# Editing an antibody against a NIPSNAP family protein

The target is a NIPSNAP family protein from Devosia ginsengisoli.

Target sequence: MFVEQRVYTLKPGATPAFLDYYEQNGRAVQIGHLGNPVGYYSTEIGPLNQMVMSWYYASLDERTRKRQQLASDPEWMAYLKHAREWVTTQHTTILKPAPFFTEHLQAYIHRGRKS

Starting antibody Fv, numbered sequentially along each chain: VH: QVQLQESGPGLVKPSETLSLTCTVSGGLIWYPDFHWGWIRQPPGKGLEWIGSIDYQETAYYNPSLKSRVTISVDTSKNQFSLKMNSMTAADTAVYYCARLLIILTYSGEIRESFSVDYWGQGTLVTVSS VL: QSALTQPPSVSGAPGQRVAISCTGSSANIGAGIAVHWYQQLPRTAPKLLIYGNKNRPSGVPDRFSGSQSGTSASLVITGLQPEDEADYFCQSTEDGSNAVVFGTGTKVTVL

All structures here are computer models, and the binding outcomes drawn from them are predictions rather than measurements.

## 1. Heavy-chain Tyr31Arg

Tyr31Arg is predicted to diminish binding relative to the starting design, our first parent. In the CDR-H1 loop, Tyr31 hydrogen-bonds to target Trp76 and lies against Leu80. With arginine, the model finds no reliable binding arrangement, so there are no new contacts to compare. A long, charged side chain may fit poorly beside these hydrophobic residues. The parent stays.

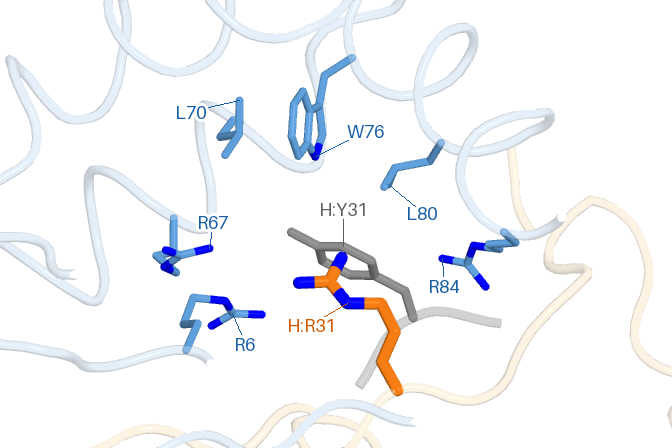
Heavy-chain Tyr31Arg near target Arg67, Trp76 and Leu80, with the old side chain gray, the new one orange and target residues blue. Dashes in these pictures mark polar contacts in a single prediction; a bond that most other predictions lack is treated as absent in the text.

## 2. Heavy-chain Tyr55Phe

Predicted affinity is higher with Tyr55Phe. This CDR-H2 tyrosine hydrogen-bonds to the backbone of target Gln90, on a strand. Phenylalanine lacks the hydroxyl and rests against Gln90 instead. Elsewhere, heavy-chain Tyr31 reaches target Ala71, and heavy-chain Asp33 gains a salt bridge to target Arg67. Giving up the hydrogen bond may let the neighboring loop settle more favorably. This design becomes the parent.

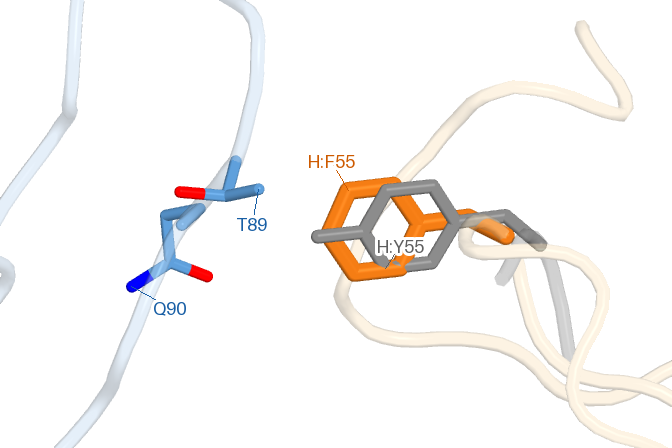
Heavy-chain Tyr55Phe beside target Thr89 and Gln90.

## 3. Heavy-chain Arg111Thr

Arg111Thr leaves predicted affinity essentially unchanged. Neither side chain at this CDR-H3 position keeps a lasting contact with the target, which probably explains why the charge can go. Heavy-chain Leu104 loses touch with target Arg63, at no apparent cost. The edit is not kept.

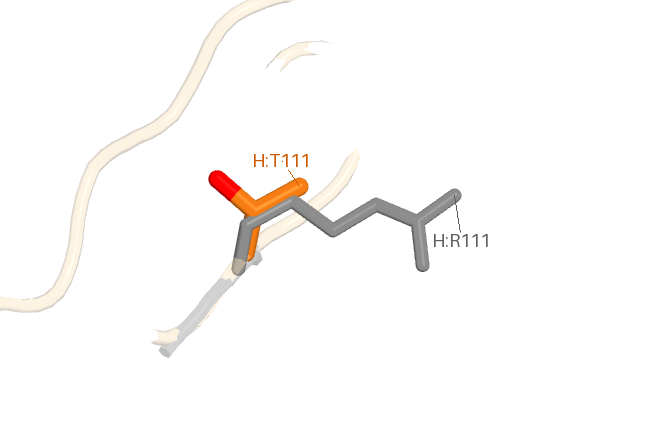
Heavy-chain Arg111Thr, with no target residue near enough to draw.

## 4. Heavy-chain Pro32Arg

With Pro32Arg, the antibody is less likely to bind, by the model. Pro32 in CDR-H1 sits against target Gln90. Arginine keeps that contact, reaches Arg6 and hydrogen-bonds to Thr92, but it also puts a positive charge next to that of Arg6. Heavy-chain Thr75 gains a backbone hydrogen bond to target Arg84, while heavy-chain Tyr31 loses its bond to Trp76. Repulsion plausibly outweighs the added contacts, and the parent stands.

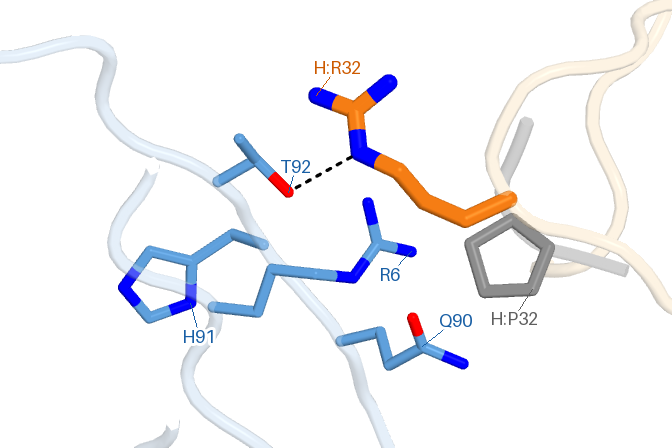
Heavy-chain Pro32Arg among target Arg6, Gln90 and Thr92.

## 5. Heavy-chain Tyr31Gly

Tyr31Gly is predicted to boost binding greatly. Glycine gives up the tyrosine's contacts with target Ala71, Trp76 and Leu80, and heavy-chain Trp30 now lies against Leu80. The salt bridge from heavy-chain Asp33 to target Arg67 also goes, as do the contacts of heavy-chain Phe55 with Gln90 and heavy-chain Ile110 with Leu60.

These losses cannot explain the gain. Perhaps a large residue, whether tyrosine or arginine, crowds this spot, while glycine frees the loop to fit. This design is the new parent.

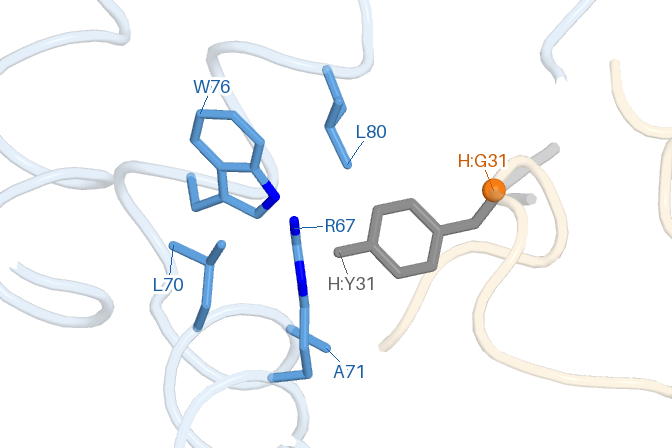
Heavy-chain Tyr31Gly near target Ala71, Trp76 and Leu80.

## 6. Heavy-chain Gly31Tyr + Gln56Arg

Gly31Tyr + Gln56Arg gives much lower predicted affinity. The restored tyrosine touches target Ala71 and Leu80, while heavy-chain Trp30 loses Leu80 and heavy-chain Leu28 loses Met77. In CDR-H2, Arg56 retains the glutamine's hydrogen bond to the target Gln90 backbone and adds one to Thr89. Design 5 makes the returning tyrosine a likely culprit, though the arginine's own effect is unknown. Neither edit is kept.

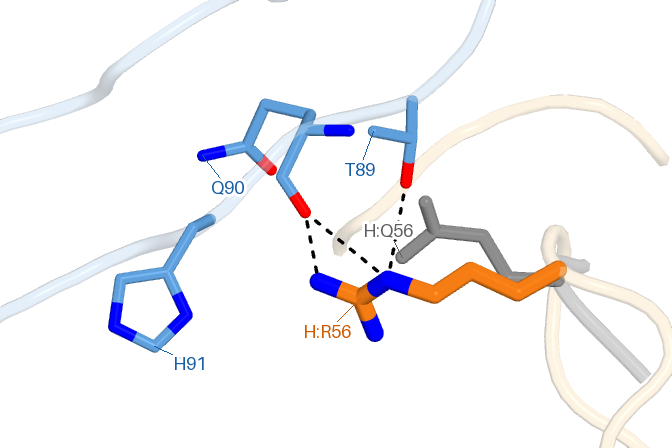
Heavy-chain Gln56Arg beside target Thr89, Gln90 and His91.

## 7. Heavy-chain Phe34Lys

Phe34Lys is predicted to destabilize the complex severely. The CDR-H1 phenylalanine rests on Ala71 in a target helix, and with lysine the model cannot place the antibody with confidence. Alanine offers a small nonpolar surface that suits a ring and does nothing to compensate a charge, which may explain the drop. The parent is retained.

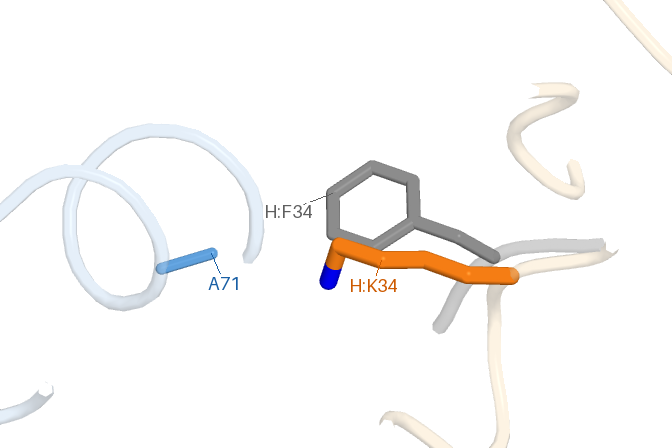
Heavy-chain Phe34Lys near target Ala71, with the variant overlaid on the parent's pose.

## 8. Heavy-chain Gln56Thr + Thr105Tyr

The model rates Gln56Thr + Thr105Tyr far less likely to bind. The shorter Thr56 loses the hydrogen bond to the target Gln90 backbone. In CDR-H3, Tyr105 only grazes target Leu60, as threonine does. Heavy-chain Ile110 regains Leu60 and heavy-chain Asp117 hydrogen-bonds to target Gln68, yet these do not compensate. The lost backbone bond could matter, but so could the bulk at 105. Both edits are dropped.

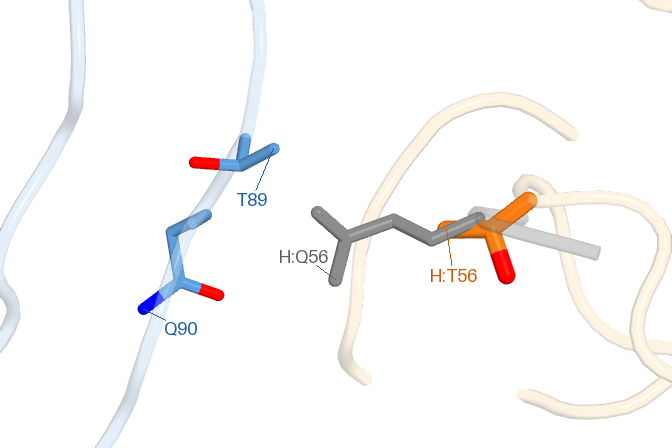
Heavy-chain Gln56Thr beside target Thr89 and Gln90.

## 9. Heavy-chain Gly26Val + light-chain Lys54Leu

Predicted affinity falls sharply with Gly26Val + Lys54Leu. Gly26 in CDR-H1 just brushes target Met77, and valine makes no lasting contact. Light-chain Lys54, in CDR-L2, forms a salt bridge with target Asp61 that leucine cannot replace. Heavy-chain Asp33 now pairs with target Arg63 but also approaches the like-charged Glu4. Either edit could be responsible, and the parent stays.

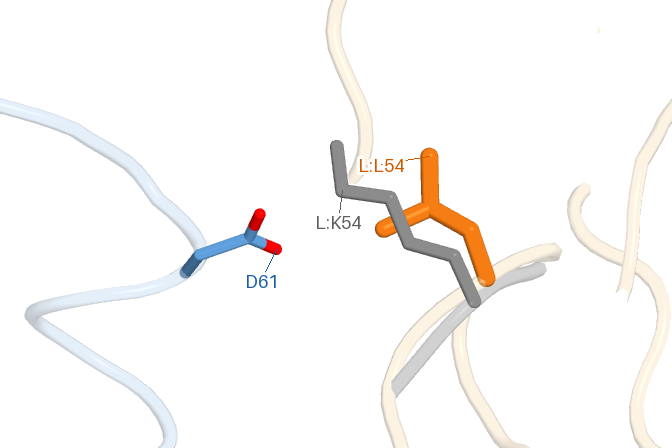
Light-chain Lys54Leu beside target Asp61.

## 10. Heavy-chain Pro32Asp + Glu109Arg

Pro32Asp + Glu109Arg is predicted to stabilize the complex. Where proline simply leans on target Gln90, aspartate also forms a salt bridge with Arg6 and hydrogen-bonds to Gln90 and Thr92. Heavy-chain Asp33 switches from Arg6 to Arg67, so each aspartate has its own arginine, and heavy-chain Ile110 again touches Leu60. Position 109 in CDR-H3 has no stable target contact before or after.

Set beside design 4, this suggests that a negative charge suits position 32, although the two edits are not tested separately. Both enter the new parent.

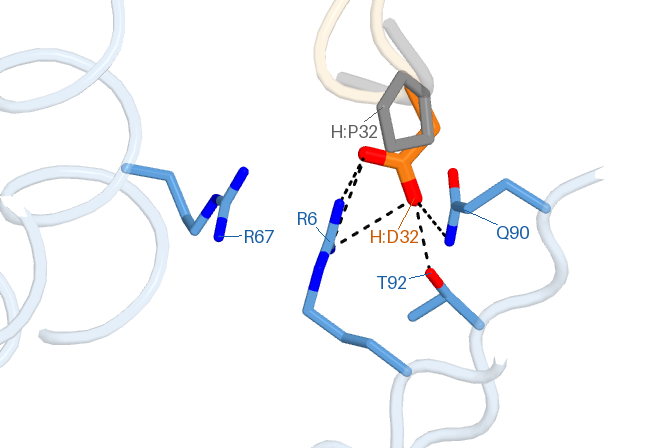
Heavy-chain Pro32Asp among target Arg6, Arg67, Gln90 and Thr92.

## 11. Heavy-chain Gly26Ser

Gly26Ser lowers predicted affinity. Like glycine, serine only skims target Met77. Heavy-chain Asp33 gains a salt bridge to target Arg63, and heavy-chain Ile110 loses Leu60. The local contacts explain little, but CDR-H1 may need a backbone shape that glycine adopts most easily, which would also fit the valine in design 9. The parent keeps its glycine.

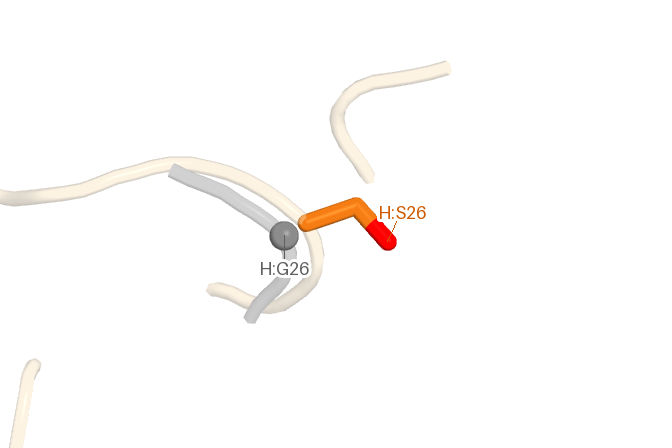
Heavy-chain Gly26Ser, with no target residue within drawing range.

## 12. Light-chain Tyr51Ser

Tyr51Ser is predicted to diminish binding substantially. This framework tyrosine touches target Thr64 in the starting design, but has no persistent target contact in the parent, and neither does serine. Heavy-chain Asp33 again picks up target Arg63. The contacts do not account for the drop; the ring may support the nearby binding loops. The edit is discarded.

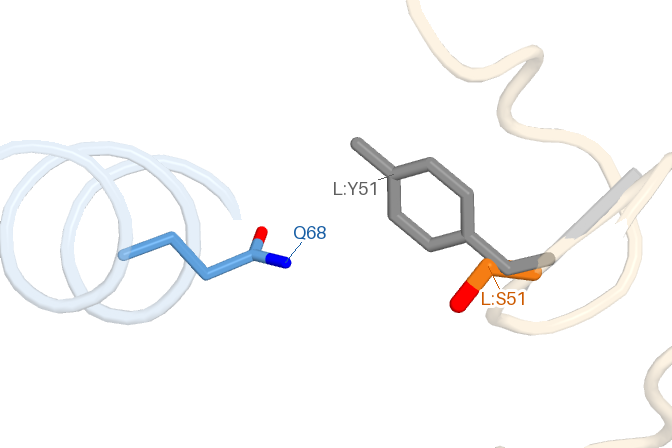
Light-chain Tyr51Ser near target Gln68.

## 13. Heavy-chain Leu101Gln

With Leu101Gln, the antibody is about as likely to bind as its parent, by the model. Leu101 in CDR-H3 lies against target Gln68, and glutamine keeps that contact while adding a hydrogen bond. Polar groups must shed water to pair up, so the new bond may only repay that cost. Leucine stays.

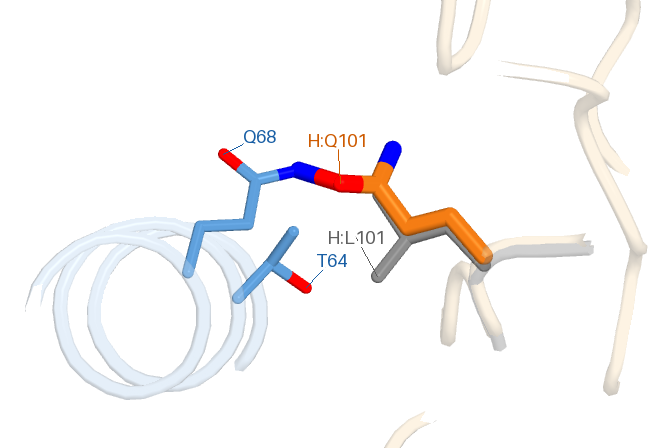
Heavy-chain Leu101Gln beside target Thr64 and Gln68.

## 14. Heavy-chain Phe34Leu + Leu104Trp

Predicted affinity is far lower for Phe34Leu + Leu104Trp. Leu34 loses the phenylalanine's contact with target Ala71. In CDR-H3, Trp104 keeps the leucine's contacts with target Leu60, Arg63 and Ile94 and extends to Thr92. Heavy-chain Asp32 trades its hydrogen bonds to Gln90 and Thr92 for one to Tyr8 and a salt bridge to Arg67, while heavy-chain Asp33 nears the negative Glu4. Losing the ring at 34, crowding at 104, or both may disturb this network. The parent stands.

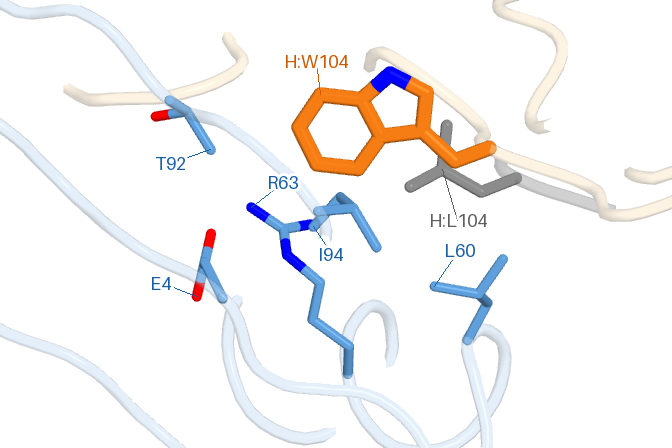
Heavy-chain Leu104Trp among target Leu60, Arg63, Thr92 and Ile94.

## What the target wants from a binder

The best is design 10, carrying heavy-chain Tyr31Gly + Pro32Asp + Tyr55Phe + Glu109Arg, with predicted affinity far above that of the starting antibody.

Final sequence: VH: QVQLQESGPGLVKPSETLSLTCTVSGGLIWGDDFHWGWIRQPPGKGLEWIGSIDFQETAYYNPSLKSRVTISVDTSKNQFSLKMNSMTAADTAVYYCARLLIILTYSGRIRESFSVDYWGQGTLVTVSS VL: QSALTQPPSVSGAPGQRVAISCTGSSANIGAGIAVHWYQQLPRTAPKLLIYGNKNRPSGVPDRFSGSQSGTSASLVITGLQPEDEADYFCQSTEDGSNAVVFGTGTKVTVL

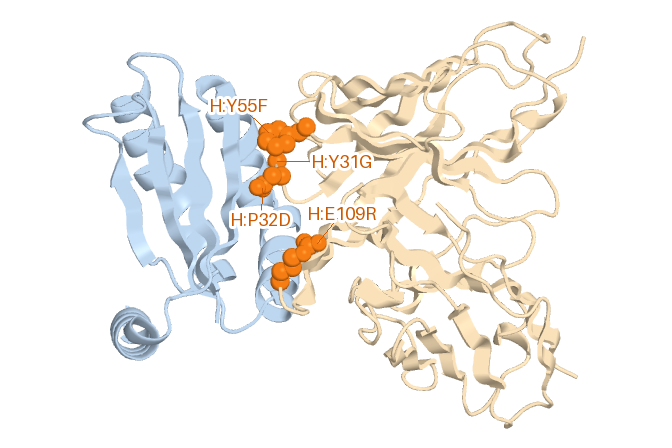
The final complex, with the target pale blue, the antibody pale orange and the side chains that differ from the start as orange spheres.

The predictions favor an interface carried by the heavy chain. In CDR-H1, hydrophobic Leu28 and Trp30 cover the helical surface around target Leu80, and aromatic Phe34 rests on Ala71. Glycine is preferred at 26 and 31. Acidic side chains at heavy-chain 32 and 33 complement target Arg6 and Arg67.

In CDR-H2, phenylalanine is favored over tyrosine at 55, and Gln56 supplies a hydrogen bond to the target Gln90 backbone. In CDR-H3, nonpolar Leu104 and Ile110 meet target Leu60 and Ile94, while Tyr106 lies on Phe2 and hydrogen-bonds to Lys96. Several of these residues are never edited alone, so their roles are inferred from the modeled contacts. Heavy-chain 101 tolerates glutamine, and 111 tolerates threonine.

The predictions argue against bulk at heavy-chain 31, positive charge at 32 or 34, and shrinking light-chain Tyr51 to serine. Removing the light-chain Lys54 charge and enlarging heavy-chain Leu104 also deserve caution, though each is tried only alongside another edit.